Scientist: The target is the bacterial recombination protein RecR: MCVVENVQDVLAIENTQQYNGLYHVLGGIISPIDGIGPNDLEIESLVERVKTGEVKEVILALASTMEGDTTNFYISRKLKGVDVKLTVIARGISVGDELEYTDEVTLGRSILNRTIIEG

The starting antibody Fv, numbered sequentially along each chain, is: VH: QVQLVQSGAEVKKPGASVKVSCKASGYTFTVYYVNWVRQAPRQGLEWMGMILYLSGSTRYAQKFKDRVTMTRDTSTSTVYMELSSLRSEDTAVYYCARADYEEFDESIEVYWGQGTLVTVSS VL: DIVMTQTPLSLSVTPGQPASISCRSSESLLNSFGNNSLYWYLHKPGQPPQLLIYLASKRASGVPDRFSGSGSGTDFTLKISRVEAEDVGVYYCMQMSHKRGTFGGGTKVEIK

A model of the two together, with the target as the first chain:
Amino acid sequence: MCVVENVQDVLAIENTQQYNGLYHVLGGIISPIDGIGPNDLEIESLVERVKTGEVKEVILALASTMEGDTTNFYISRKLKGVDVKLTVIARGISVGDELEYTDEVTLGRSILNRTIIEG
Amino acid sequence: QVQLVQSGAEVKKPGASVKVSCKASGYTFTVYYVNWVRQAPRQGLEWMGMILYLSGSTRYAQKFKDRVTMTRDTSTSTVYMELSSLRSEDTAVYYCARADYEEFDESIEVYWGQGTLVTVSS
Amino acid sequence: DIVMTQTPLSLSVTPGQPASISCRSSESLLNSFGNNSLYWYLHKPGQPPQLLIYLASKRASGVPDRFSGSGSGTDFTLKISRVEAEDVGVYYCMQMSHKRGTFGGGTKVEIK
């Protein structure tokens, strides 16, 4: 299952033709500075969806930004001890870039070369 | 209670670099940002940038982007701000300001260091 | 960078009287979640700055309720309902949109 910030990210990943799994759209990204916390996003629903045991891998496909790092950390903490493989897309995407503005080849390789998060 | 202790005052020549440290007392397990703010004589506050302590990710003001580097050392709970190619107008008091966001919620605590005077003179 | 304009540049206030400080941003600070990334600080003589208000209207811990923030988008106001001697200093608004902060020019508040 691939976790993304918004629907535009789903389209970007679909265009790579490298991913055939499901998506979970957060509807935003954690930013305490902007008053955006976990309860404003689809994070609790993500955790419940993973705990059903139907999801074998969670791929974090969030931007390499302060907000993305914060969100990845929060999700990693919430999934600690859950029987699921947690990975993040490979860092071939420049810091601050959004997924929908990354070319299809680069995004596709980032998904293929994803890194396991050890929490 | 979190306290921030900054390194002592420094005198530098134009063209040199300065590295100011900001050490937190105690270890906290919260997501927080450390901002660097300066005030030149008879001037207002000026934001220089910030670092997310968790990852070391940074964001800098455009004015300082090419001259400032912010780093952290998690083993000592210390954040550093290094400003290069110093000019006389960089004479200021430099503050670190830690913004704590407990449990990623709306509540915020902000702690300030005591300030570090950096004087740039020929 | 987002420019923050404060008015007035200085205030001289009789103790117990209200004070109002305006802050205007060059672009909207309102995000899609309905929050404004705007902060108010007080810089008292001989002390580091202190946070008064965050997210435009929320009082920081330990800040008296005579301080209130309001506004949205580009126009923001800090109000002090009854100015006290301890409130002397320079007040700054600051925005943090896009994780790049800018301060306003400051408003000096003095007693009489």

Colleague: Every structure and outcome here is predicted, and none is measured.

Scientist: What do heavy-chain R59F and light-chain L55Y and K99T do together?

Colleague: R59 touches target M66, and L55 meets target D34 and G35. K99 contacts target S31 and I33 and forms salt bridges with D34 and E67. The design ranks far lower, with no reliable pose. Losing those salt bridges may contribute.

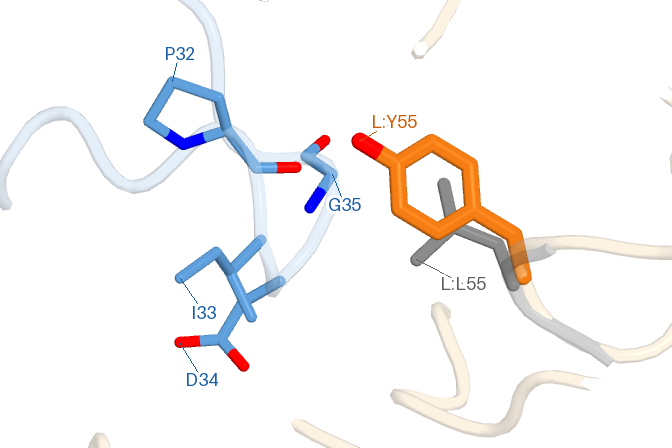
Light-chain L55Y is overlaid on the earlier pose, with the old side chain gray, the new one orange and target P32, I33, D34 and G35 blue. The close-ups each come from a single predicted structure, whose polar contacts are dashed; the description keeps to bonds found in a majority of the models.

Scientist: And heavy-chain L52N alone?

Colleague: L52 rests against target M66. The mutation is predicted to weaken binding greatly, leaving the pose uncertain. A polar amide probably suits that greasy methionine poorly.

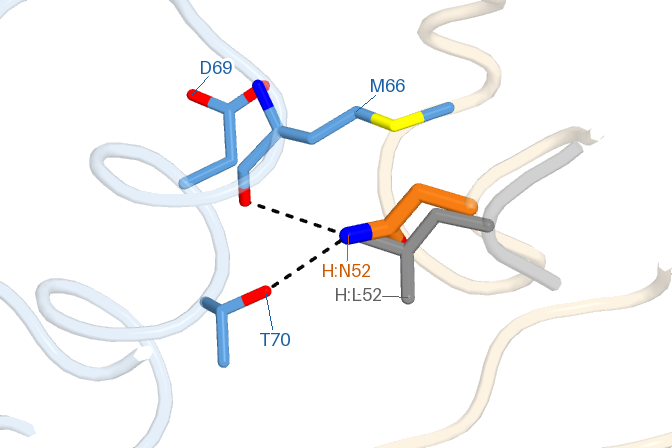
Heavy-chain L52N is shown with target M66, D69 and T70.

Scientist: How about heavy-chain V31Q with light-chain N35S and K99N?

Colleague: V31 touches target F73, N35 hydrogen-bonds to the target backbone at D34 and G35, and K99 pairs with target D34 and E67. This is expected to reduce affinity sharply. No dependable pose emerges, but serine may be too short for those bonds, and asparagine lacks lysine's charge.

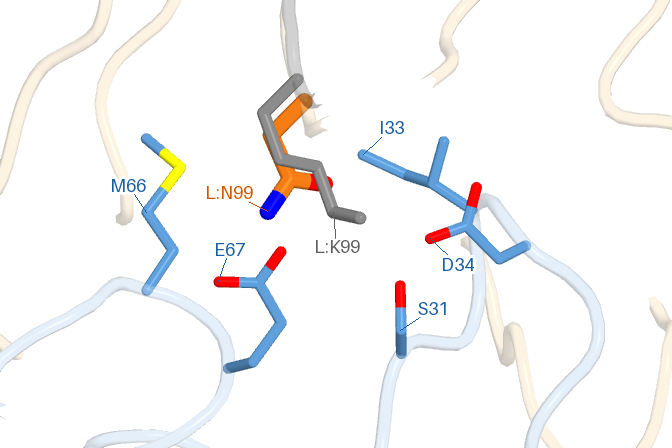
Light-chain K99N is overlaid on the earlier pose near target S31, D34 and E67.

Scientist: What about heavy-chain Y101I and F104A with light-chain S37T?

Colleague: Y101 covers target P32 and I33, F104 sits among target P38, T70, F73, Y74 and R77, and S37 hydrogen-bonds to target D34. The combination is predicted to be very harmful, with no settled pose. Removing the widely connected F104 ring is a plausible cause.

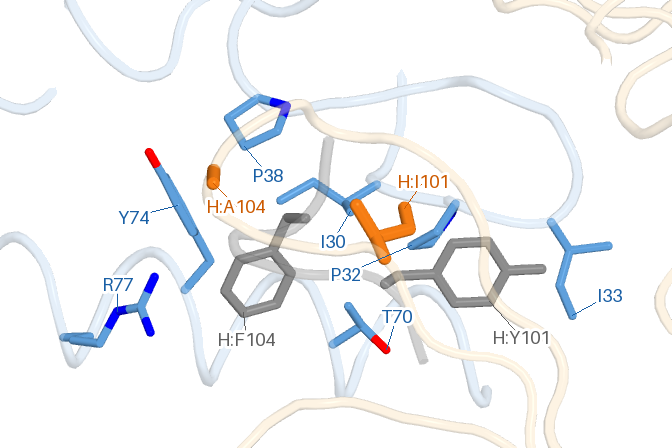
Heavy-chain F104A and Y101I are overlaid on the earlier pose near target P32, I33, P38 and Y74.

Scientist: And heavy-chain Y33F and T58I with light-chain F33I?

Colleague: Heavy-chain Y33 contacts target I33 and M66, while T58 only grazes that methionine. Light-chain F33 lies against target I36, D40 and L41. The mutations are predicted to destabilize the complex severely. The pose is unclear, though isoleucine may cover that patch less well than a flat ring.

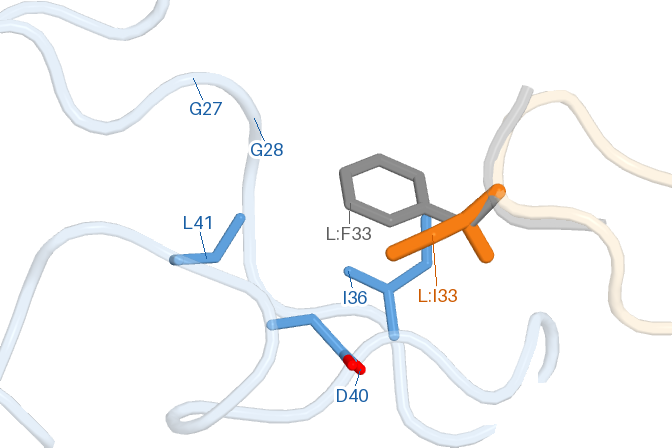
Light-chain F33I is shown with target I36, D40 and L41.

Scientist: What does light-chain R100S do?

Colleague: R100 has no lasting target contact. The mutation is predicted to strengthen binding, giving the best design so far. Serine makes no lasting contact either, but heavy-chain Y33 gains a hydrogen bond to target T70, and heavy-chain R59 a salt bridge with target E67. Light-chain K99 loses its contacts with target S31 and I33. The benefit seems indirect, perhaps through loop rearrangement.

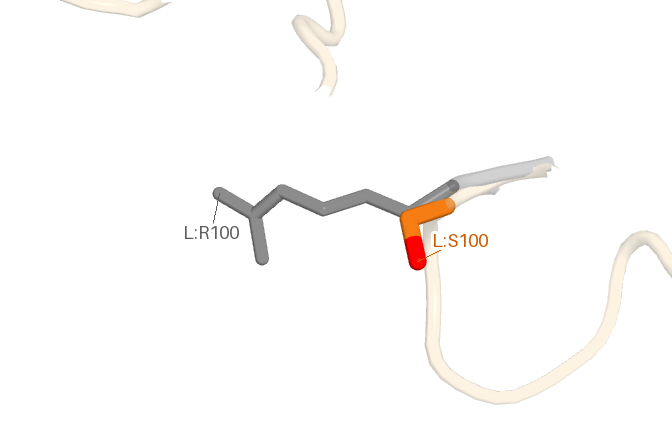
Light-chain R100S is shown with no target residue near enough to draw.

Scientist: Keeping that, what about heavy-chain S55R and F104L with light-chain S37Y?

Colleague: S55 and S37 hydrogen-bond to target D69 and D34 respectively, and F104 fills the patch around target Y74. This ranks far lower and has no trustworthy pose. Bulky replacements may crowd the serine sites, and leucine may underfill the ring's space.

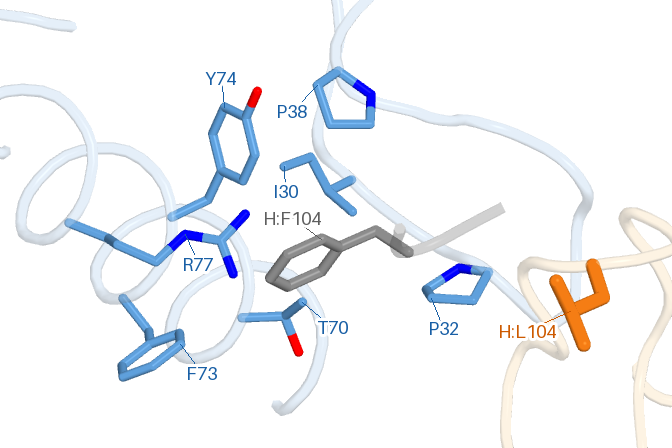
Heavy-chain F104L is overlaid on the earlier pose near target P38, F73, Y74 and R77.

Scientist: And heavy-chain V31G, S57N and I108D?

Colleague: V31 touches target F73, S57 touches target M66 and hydrogen-bonds to D69, and I108 has no persistent contact. The set is expected to reduce affinity greatly. The antibody sits differently, with G31 just brushing target F73 and N57 still bonding to target D69. Glycine may loosen its loop, but the contacts leave the cause open.

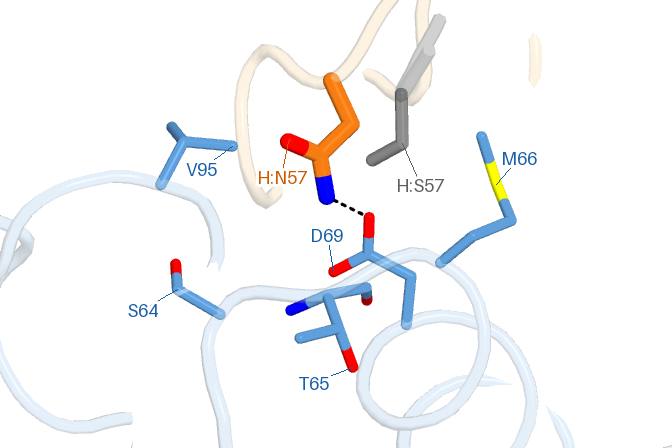
Heavy-chain S57N is shown with target S64, M66 and D69.

Scientist: What of heavy-chain V31L, I51V and Y101W?

Colleague: V31 meets target F73, I51 skims target M66, and Y101 covers target P32 and I33. These are predicted to weaken binding. L31 additionally reaches target T70 and the others keep their partners, so the contacts don't explain the loss.

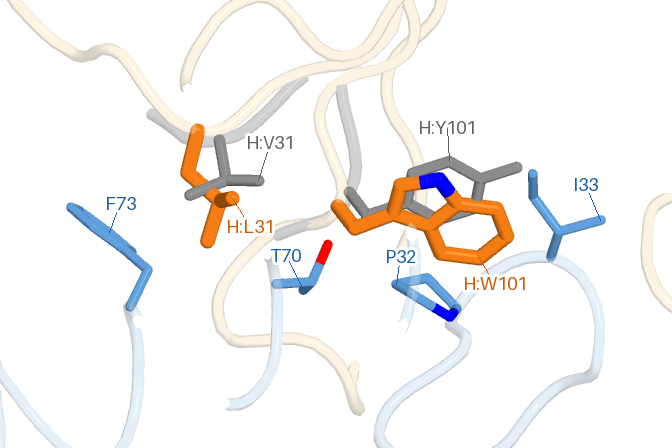
Heavy-chain Y101W and V31L are shown with target P32, I33, T70 and F73.

Scientist: How about heavy-chain S57N, A99Y and Y101F?

Colleague: S57 contacts target M66 and D69, A99 has no regular partner, and Y101 lies on target P32 and I33. This is expected to enhance affinity and becomes the best design so far. N57 keeps serine's contacts, touches target T65 and hydrogen-bonds to the target S64 backbone. F101 retains its partners, Y99 finds none, and light-chain Y39 now leans on target I33. The longer reach of asparagine may help, but S57N also appears in a losing design, so the credit stays with the group.

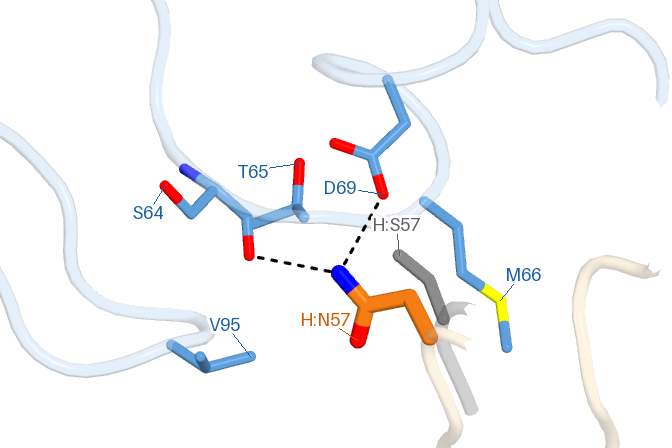
Heavy-chain S57N is shown with target S64, T65, M66 and D69.

Scientist: From there, what do heavy-chain F29S, E106S and I108D do?

Colleague: F29 and I108 lack lasting contacts, while E106 sits near the similarly negative target D40. The trio is predicted to stabilize the complex and is carried forward. S106 grazes target P32 and G35, and S29 and D108 make no consistent contact. Heavy-chain Y99 now meets target P32 and I33, and heavy-chain D105 meets target G37. Meanwhile heavy-chain V31, Y33 and F101 lose their contacts with target F73, T70 and I33 respectively. Relief of charge repulsion is a plausible reason, though no design isolates it.

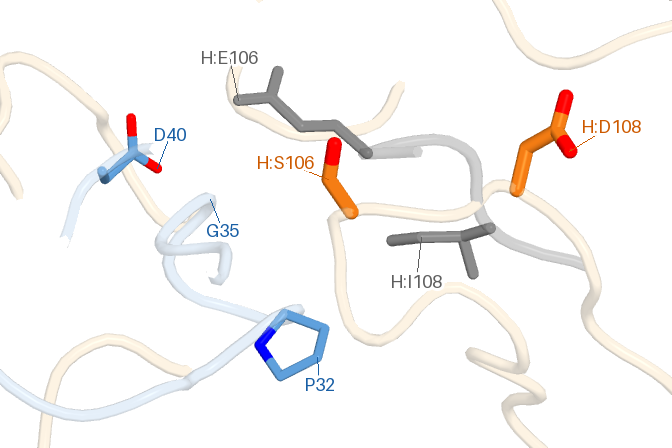
Heavy-chain E106S and I108D are shown with target P32, G35 and D40.

Scientist: And heavy-chain Y33L, L52S and L54G?

Colleague: Y33 touches target I33 and M66, L52 target M66, and L54 target F73. The design ranks far lower than the best design so far, without a reliable pose. Shrinking all three probably strips away hydrophobic packing.

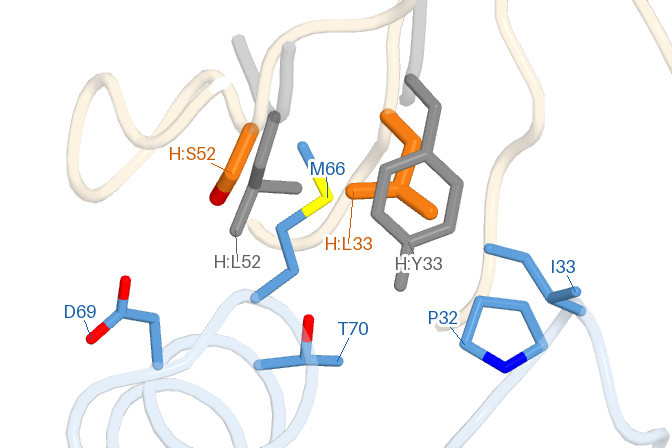
Heavy-chain Y33L and L52S are shown with target I33, M66 and T70.

Scientist: What about heavy-chain Y33V, N57Y and Y99W?

Colleague: Y33 spans target I33 and M66, N57 hydrogen-bonds to target S64 and D69, and Y99 covers target P32 and I33. These are predicted to be very harmful. V33 hardly reaches its partners, and W99 keeps only target I33. Y57 lies against target S64, T65, M66 and V95 but makes neither hydrogen bond. Added bulk apparently cannot replace the lost bonds and packing.

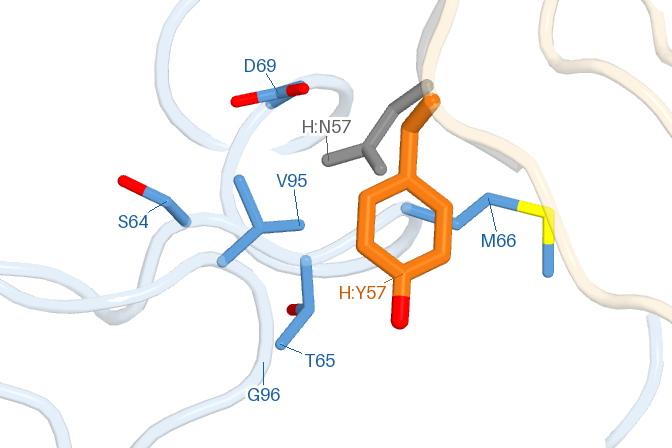
Heavy-chain N57Y is shown with target S64, T65, M66, D69 and V95.

Scientist: And heavy-chain Y33L and R59Y with light-chain Y39R?

Colleague: Y33 contacts target I33 and M66, R59 touches target M66 and pairs with E67, and Y39 hydrogen-bonds to the target I33 backbone. This is predicted to weaken binding severely, and no clear pose results. Losing the salt bridge and placing a charge beside hydrophobic target I33 may both contribute.

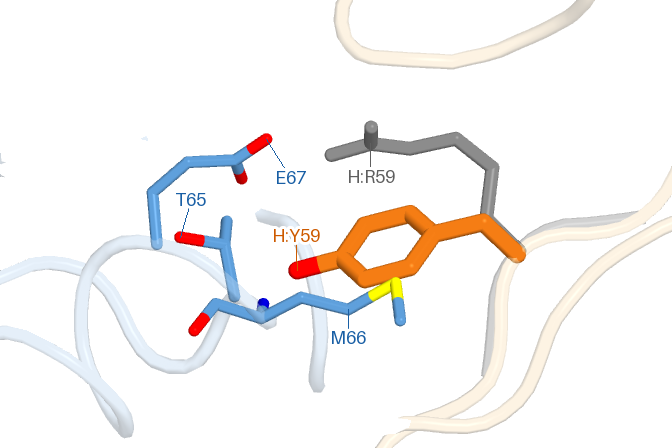
Heavy-chain R59Y is overlaid on the earlier pose near target T65, M66 and E67.

Scientist: Which design is best overall?

Colleague: It combines light-chain R100S with heavy-chain F29S, S57N, A99Y, Y101F, E106S and I108D. It ranks far higher than the start and has a confidently predicted interface: VH: QVQLVQSGAEVKKPGASVKVSCKASGYTSTVYYVNWVRQAPRQGLEWMGMILYLSGNTRYAQKFKDRVTMTRDTSTSTVYMELSSLRSEDTAVYYCARYDFEEFDSSDEVYWGQGTLVTVSS VL: DIVMTQTPLSLSVTPGQPASISCRSSESLLNSFGNNSLYWYLHKPGQPPQLLIYLASKRASGVPDRFSGSGSGTDFTLKISRVEAEDVGVYYCMQMSHKSGTFGGGTKVEIK

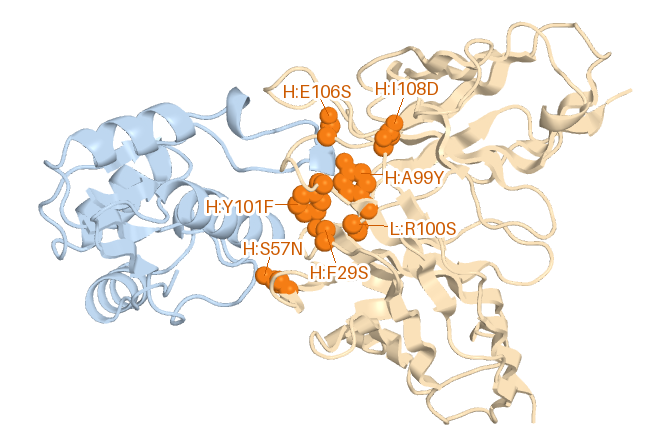
The final complex shows the target in pale blue and the antibody in pale orange, with mutated side chains as orange spheres.

Scientist: So what does this target want from a binder?

Colleague: The predictions favor hydrophobic and aromatic cover. Heavy-chain Y33, M50 and L52 surround target M66, heavy-chain Y99 and F101 with light-chain M96 cover the target P32 and I33 patch, and heavy-chain F104 and L54 occupy the area around target F73. Light-chain F33 supplies a ring for target I36 and L41.

They also favor well-placed polar groups: heavy-chain S55 and N57 at target D69, positive heavy-chain R59 at target E67, and light-chain N31, N35, S37 and Y39 hydrogen-bonding along target I33 to G35.

They disfavor polar replacements for heavy-chain L52. Less certainly, since those mutations come in groups, they disfavor replacing heavy-chain Y33, shrinking heavy-chain F104, putting bulky side chains at the small hydrogen-bonding sites, and keeping an acid at heavy-chain position 106 near target D40.